An arginine on one helix of the histidine-containing phosphotransfer protein from Morella rubra pairs with two aspartates of the starting nanobody. Around it, the site spreads across several helices and a loop. Every structure described here, and every judgment that a mutation strengthens or weakens binding, is computed rather than measured.

Target sequence: MDIDALRQQIATMRQSLIDEEILDCQFIQLEQLQDSESPNFVEETITVYLNDSPRLIAAIEHGLEAPVLDYPKLDTSLHRFKSSSSSIGANKVKIEINKALQCCWDHDKEGCRAAVHRIKEEHSNLRSRVEAYFEVIQQARLAETSNPPK

Starting nanobody: QVQLVESGGGLVQAGDSLRLSCAASGRTLRKYDAGWFRQALGKEREFVAVILRIGGSTYYTDSVKGRFTISRDNAKNTVYLQMNSLKPEDTAVYYCARGLYGDIDIWKDPDFSHYWGQGTQVTVSS

A model of the two together, with the target as the first chain:
């Protein structure tokens, strides 16, 4: 595996995540915090988010199953999820959360359900895209340690 | 993996002061939310204090506000909790914690992940 090809693939994948607005300027700020003392900070931060978020989504979905929605509780759950999504720059997830918040304020039960479905779609796309991105980064790290300079 | 080591706990009398320390290995303290929880016997772990990584804002639970002060020394990679005017109800195991979200509501929420230390016992006798 060619190290230069892997580095180009990493750059291309990163640019596509930003250009497609899957990740925003908060992600760039996370990257600026990564250094030799915290060389995996971006991956670590996003991995914690991806490990926490299924539980948050499940709680929101469970709340939507109630015969009468508890809109204040739903609002609180959506704000928690929005805050965590914002912290890693999960822009498209955050946009869909904002739509769900609007439906919650309007007491639009079916709108809430539709918006939560879109949250799950964008979250699944984010997970798939960032996991593929981190995998190529890991391949590049392995190639660097296997080919020490002469 | 963050490794957190608390120190400074002990047995003191009501009205005394203690200073807890938490050193982190291998990680720059500035890049994390850093703070303290406590757990009294038979109770759930509760939020005490935090310095958030975004903005450096500090927050305290109401029962300790004005008595406890959180601070950090980035050169030593250490966070401190200065505990003044201690009361018997402050008796607990104090846990150092780190977080990655930079948000107070997330910090307080047990559904979100933290990195935890082993804990240090603080006992305040009447």
């Amino acid at each position: 595996m060619d190290i230069d090809a892997l580095r180009q693939q990493i750059a291309t994948m990163r640019q596509s995540l930003i250009d497609e607005e899957i990740l925003d300027c908060q992600f760039i700020q996370l990257e600026q915090l990564q250094d030799s003392e915290s060389p995996n900070f971006v991956e670590e931060t996003i991995t914690v988010y991806l490990n926490d978020s299924p539980r948050l989504i499940a709680a929101i979905e469970h709340g939507l199953e109630a015969p009468v929605l508890d809109y204040p509780k739903l609002d609180t759950s959506l704000h928690r999820f929005k805050s965590s999504s914002s912290s890693i720059g999960a822009n498209k997830v955050k946009i869909e959360i904002n739509k769900a918040l609007q439906c919650c304020w309007d007491h639009d039960k079916e709108g809430c359900r539709a918006a939560v479905h879109r949250i799950k779609e964008e979250h699944s796309n984010l997970r798939s895209r960032v996991e593929a991105y981190f995998e190529v980064i890991q391949q590049a790290r392995l190639a660097e340690t296997s080919n020490p300079p002469k | 993996q963050v490794q957190l080591v608390e120190s400074g706990g002990g047995l003191v009398q009501a009205g005394d002061s203690l200073r807890l320390s938490c050193a982190a290995s291998g990680r720059t303290l500035r890049k994390y939310d850093a703070g303290w929880f406590r757990q009294a016997l038979g109770k759930e772990r509760e939020f005490v204090a935090v310095i958030l990584r975004i903005g450096g804002s500090t927050y305290y639970t109401d029962s300790v506000k004005g008595r406890f002060t959180i601070s950090r020394d980035n050169a030593k990679n250490t966070v401190y909790l200065q505990m003044n005017s201690l009361k018997p109800e402050d008796t607990a195991v104090y846990y150092c914690a780190r977080g990655l979200y930079g948000d107070i509501d997330i910090w307080k929420d047990p559904d979100f992940s933290h990195y935890w230390g082993q804990g240090t016992q603080v006992t305040v006798s009447s």

Numbering runs sequentially along each chain, without an antibody scheme. The arginine is target R80, and its partners are binder D109 and D111 in CDR3, the loop that covers the helices. CDR1 meets the target around L33, D35, E37 and F41.

What happens to predicted binding with I106->R is that it falls sharply. The CDR3 isoleucine packs against target S83 and S84, whereas the mutant has no reliable binding mode. A long, positively charged side chain may be unwelcome so near target R80.

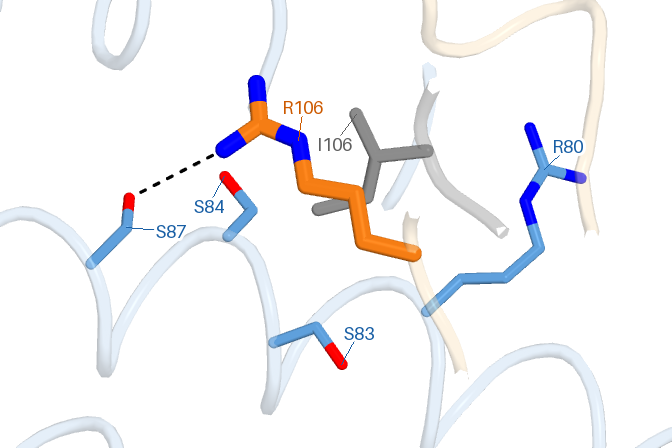
I106->R, with the old side chain in gray, the new one in orange, and target R80, S83, S84 and S87 in blue. In every panel, a dashed line is a polar contact in that particular model; a bond that most other predictions lack is treated as absent in the text.

Introducing R53->L into the binder greatly decreases its predicted affinity. This CDR2 arginine only grazes target L30, L33 and S87, yet with leucine the nanobody cannot be placed with confidence. Such light contacts do not explain the loss.

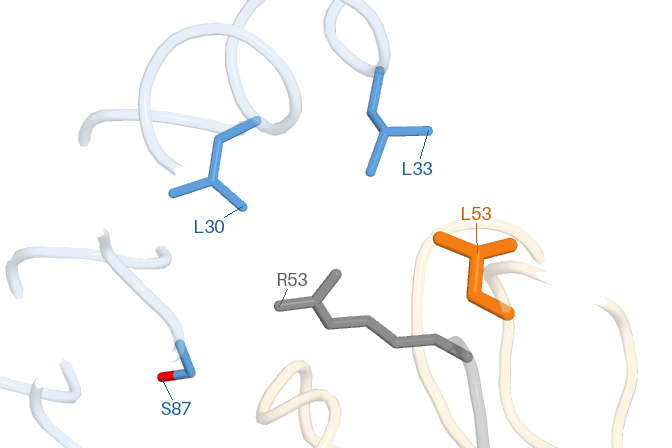
R53->L beside target L30, L33 and S87.

The computed effect of L100->F is favorable for binding. In CDR3, leucine rests on target F41, T45 and V48. Phenylalanine keeps the first two, leaves V48 and reaches L30, L33 and S87, suggesting that its broad ring fills this largely nonpolar patch better. Binder I106 also gains packing against target R80, while binder R27 and Y32 lose their polar links to target E44. This mutant becomes the running best.

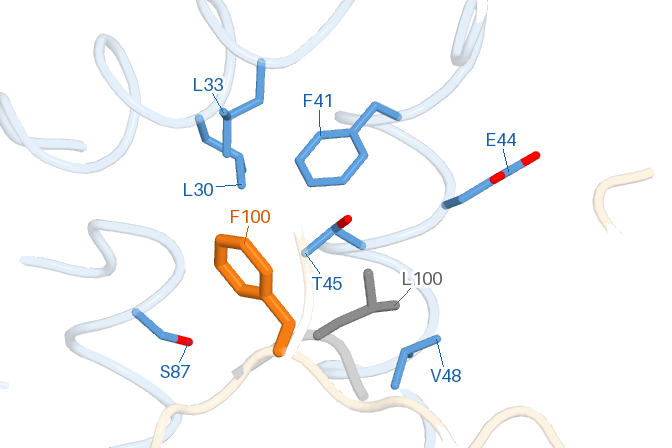
L100->F among target L30, L33, F41, T45, V48 and S87.

Consider K31->T + I106->F + S113->H. Relative to the running best, modelled affinity is much lower. Beforehand, binder K31 forms a salt bridge with target D35, I106 leans on target R80, and S113 hydrogen-bonds to target D52. The mutant finds no dependable pose. Lost polar pairings or added bulk could be responsible, but the mutations cannot be judged separately.

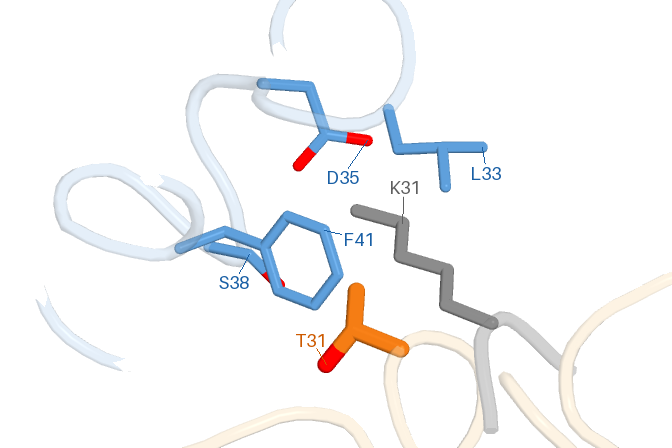
K31->T with target L33, D35, S38 and F41.

The predicted binding verdict on F100->M + I106->L + D111->G is much worse. Methionine touches only target T45 and V48, giving up most of the ring's reach. Leucine at 106 contacts target R80 and S84, and glycine at 111 preserves the backbone hydrogen bond to target R55. Poorer coverage of the nonpolar patch is one plausible cause, and a more flexible CDR3 is another.

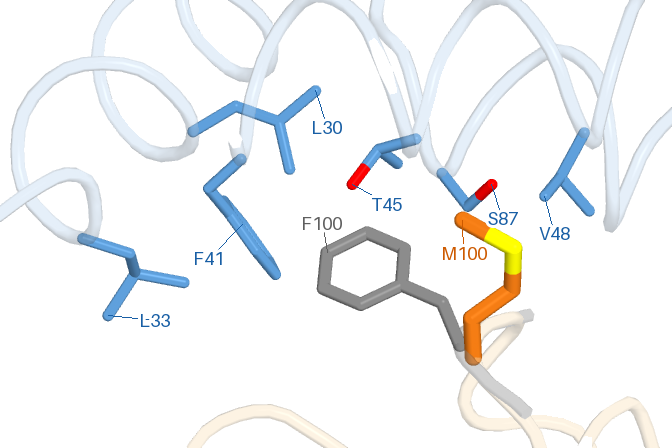
F100->M among target L30, L33, F41, T45, V48 and S87.

With F100->N + Y101->Q + F112->Y, expected binding drops steeply. All three positions hold interface rings: F100 covers the patch around target F41, Y101 lies against target Y49 and S84 while hydrogen-bonding to D52, and F112 contacts target D52, R55, L56 and R80. No convincing complex emerges for the mutant, perhaps because its more polar side chains cost more to remove from water.

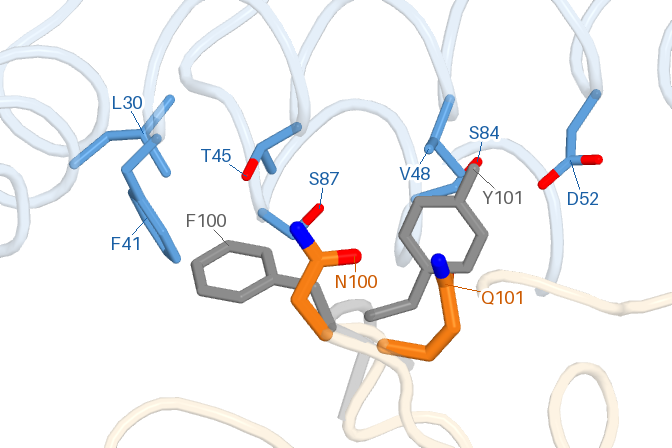
F100->N + Y101->Q laid onto the earlier pose, with target L30, F41, T45, V48, D52, S84 and S87.

Introducing K31->L decreases the binder's predicted affinity. In CDR1, lysine lays its hydrocarbon stem on target L33 and F41, while its charged tip pairs with D35 and hydrogen-bonds to S38 and the L33 backbone. Leucine retains only the packing, and binder F100 loses touch with target L33. The tip therefore seems to matter.

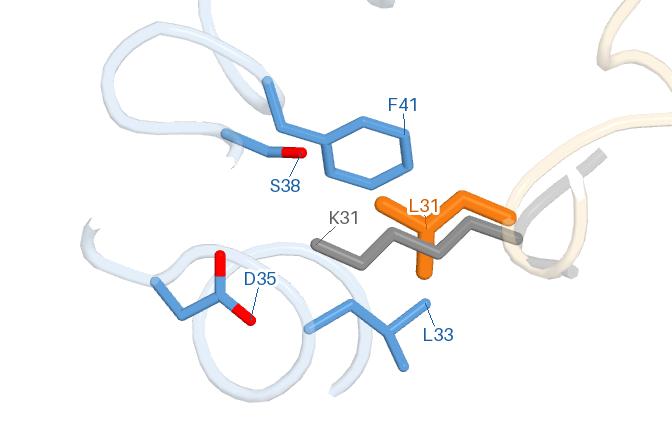
K31->L beside target L33, D35, S38 and F41.

The modelled effect of G102->S is strongly unfavorable for binding. This CDR3 glycine has no lasting target contact, and serine merely brushes target S83. Elsewhere, binder R27 gains packing against target E37, but binder K31 and F100 both lose theirs against target L33. A shift in how the loops sit may be costly in this particular sequence.

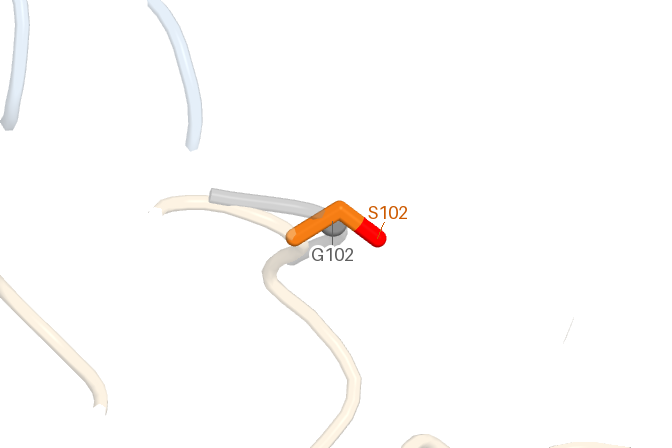
G102->S, with no target residue near enough to draw.

Consider K31->E. Against the running best, computed affinity is greatly lowered. A carboxylate replaces the amine that pairs with target D35, and the nanobody's placement becomes uncertain. Repulsion from the acidic loop bearing target D35 and E37 is a likely reason.

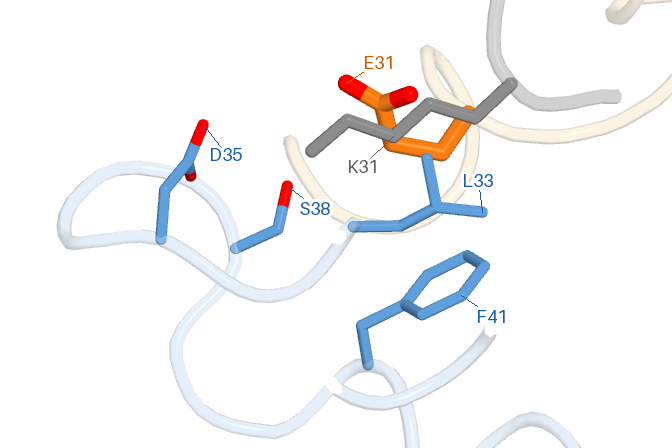
K31->E near target L33, D35, S38 and F41.

For K31->N, the verdict is that predicted binding worsens. Asparagine just skims target L33, reproducing neither lysine's packing nor its polar bonds, although binder R27 recovers a salt bridge with target E44. Polarity without length and positive charge appears insufficient here.

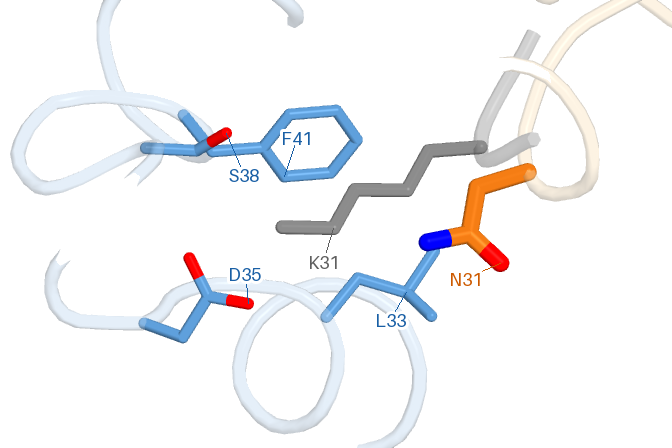
K31->N alongside target L33, D35, S38 and F41.

What happens to modelled binding with R27->H + D109->Y + D111->W is that it goes far down. In the running best, R27 and D111 make backbone hydrogen bonds to target E37 and R55 respectively, and D109 pairs with target R80. The mutant yields no trustworthy pose. Losing that salt bridge and accommodating two large rings could both contribute.

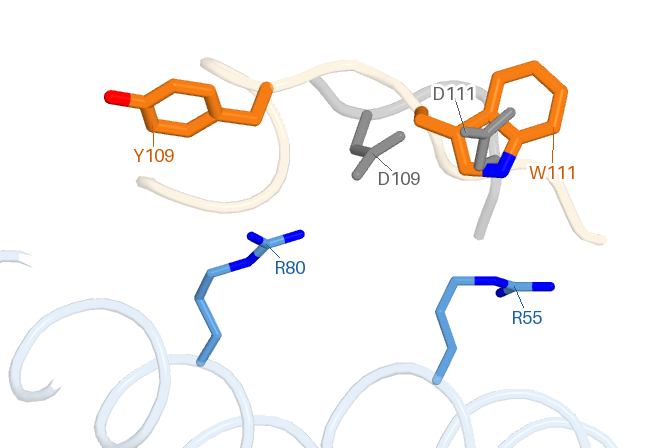
D109->Y + D111->W laid onto the earlier pose, with target R55 and R80.

Introducing F100->P sharply decreases expected affinity. Proline reaches only target T45 and V48. Binder K31 loses its hydrogen bond to target S38, and binder I106 leaves target R80. New salt bridges from binder R27 and R30 to target E44 and E37 do not compensate. Proline probably underfills the patch and may also constrain the loop.

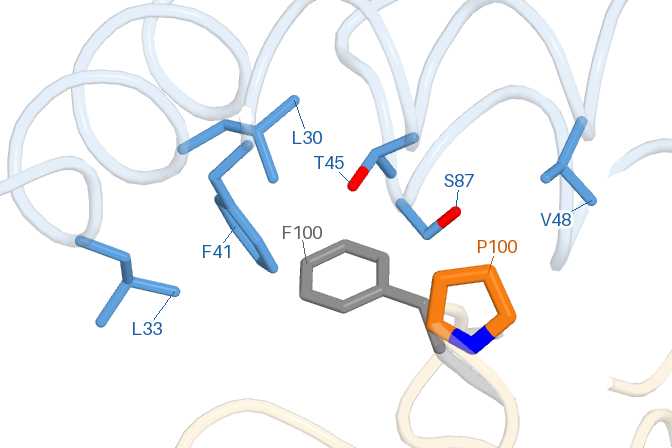
F100->P among target L30, L33, F41, T45, V48 and S87.

The predicted effect of G26->R + R27->K + S113->D is highly unfavorable for binding. Both new CDR1 residues only graze target E37, and the backbone bond from position 27 disappears. In CDR3, aspartate loses serine's hydrogen bonds to target D52, while binder Y101 loses its own bond to D52 and its packing against target Y49. Repulsion between the aspartates is plausible, though this mutant does not isolate it.

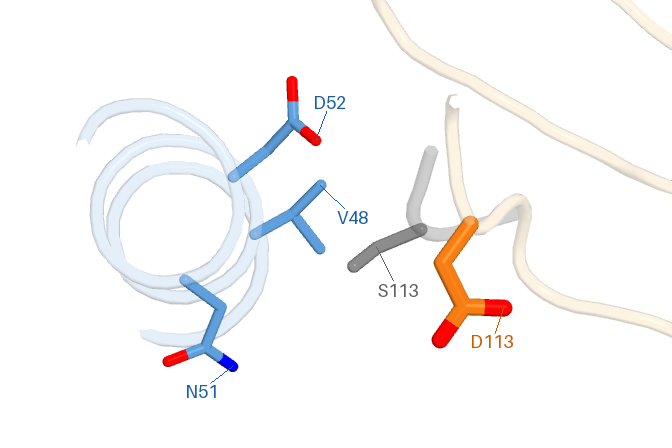
S113->D with target V48, N51 and D52.

Consider D111->L. Relative to the running best, predicted affinity is raised. The aspartate's original salt bridge to target R80 is already absent in the running best, leaving a backbone hydrogen bond to target R55. Leucine keeps that bond and adds packing against target L56, while binder D109 gains packing against target R80. A dispensable charge seems to be traded for useful nonpolar surface, and the mutation is carried forward with F100.

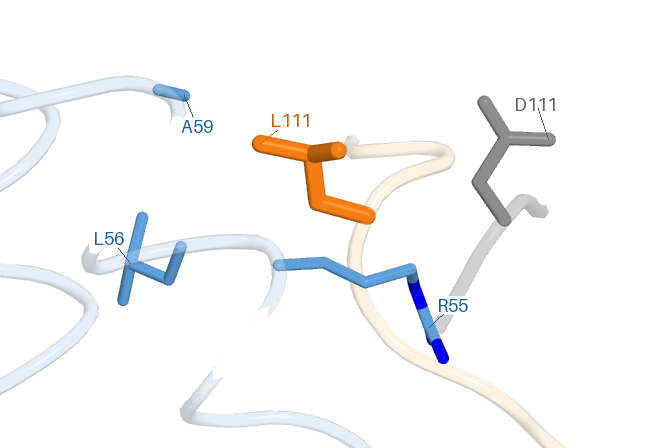
D111->L, with the old binder laid onto the new pose, beside target R55, L56 and A59.

The computed binding verdict on R30->S + G102->S + H114->L is improved. Binder R30 only brushes target D35 beforehand, and none of the three new residues holds a steady target contact. Packing against target S83 passes from binder D103 to I106, and binder Y101 loses a hydrogen bond to the backbone of target Y49. These contacts explain neither the gain nor why serine at 102, costly on its own earlier, is tolerated here. All three mutations are kept.

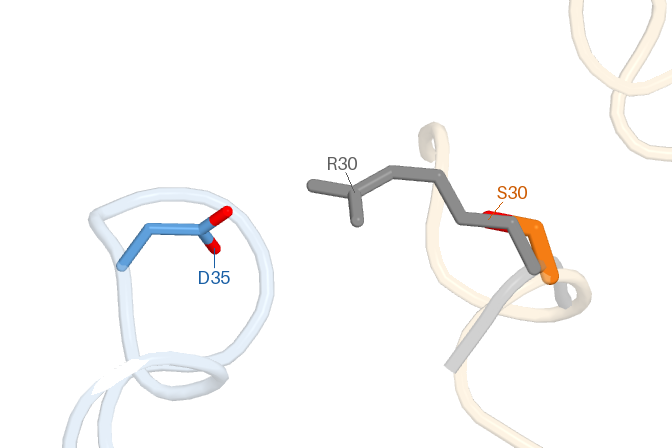
R30->S near target D35.

The best design overall carries R30->S + L100->F + G102->S + D111->L + H114->L. Its interface is modelled with confidence, and it is predicted to bind far better than the starting nanobody.

Final sequence: QVQLVESGGGLVQAGDSLRLSCAASGRTLSKYDAGWFRQALGKEREFVAVILRIGGSTYYTDSVKGRFTISRDNAKNTVYLQMNSLKPEDTAVYYCARGFYSDIDIWKDPLFSLYWGQGTQVTVSS

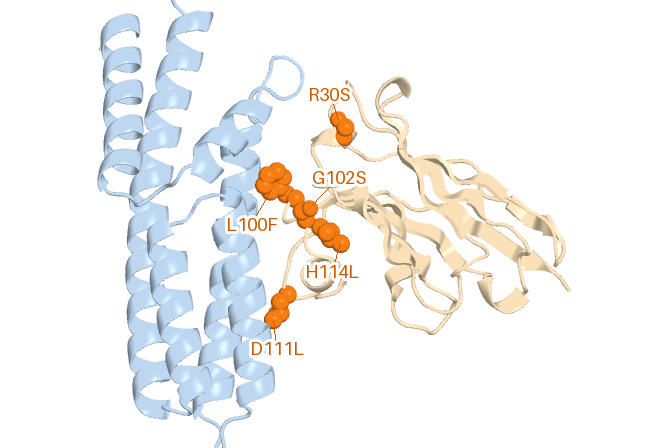
The final complex, with the target in pale blue, the binder in pale orange and side chains that differ from the start as orange spheres.

Against this target, the predictions favor broad nonpolar contact bordered by well-placed polar groups. Binder position 100 does best with phenylalanine spanning target L30, L33, F41 and T45, and position 111 with leucine near target L56, although that packing does not persist in the final model. Position 31 prefers lysine, whose stem packs while its tip pairs with target D35. The favored design also retains binder Y101 and S113 bonded to target D52, and binder D109 and F112 against target R80, though these are changed only in combinations. The predictions disfavor smaller side chains at binder position 100, neutral or acidic replacements at 31, arginine in place of the isoleucine at 106, leucine at 53 and, less certainly, an acid facing target D52.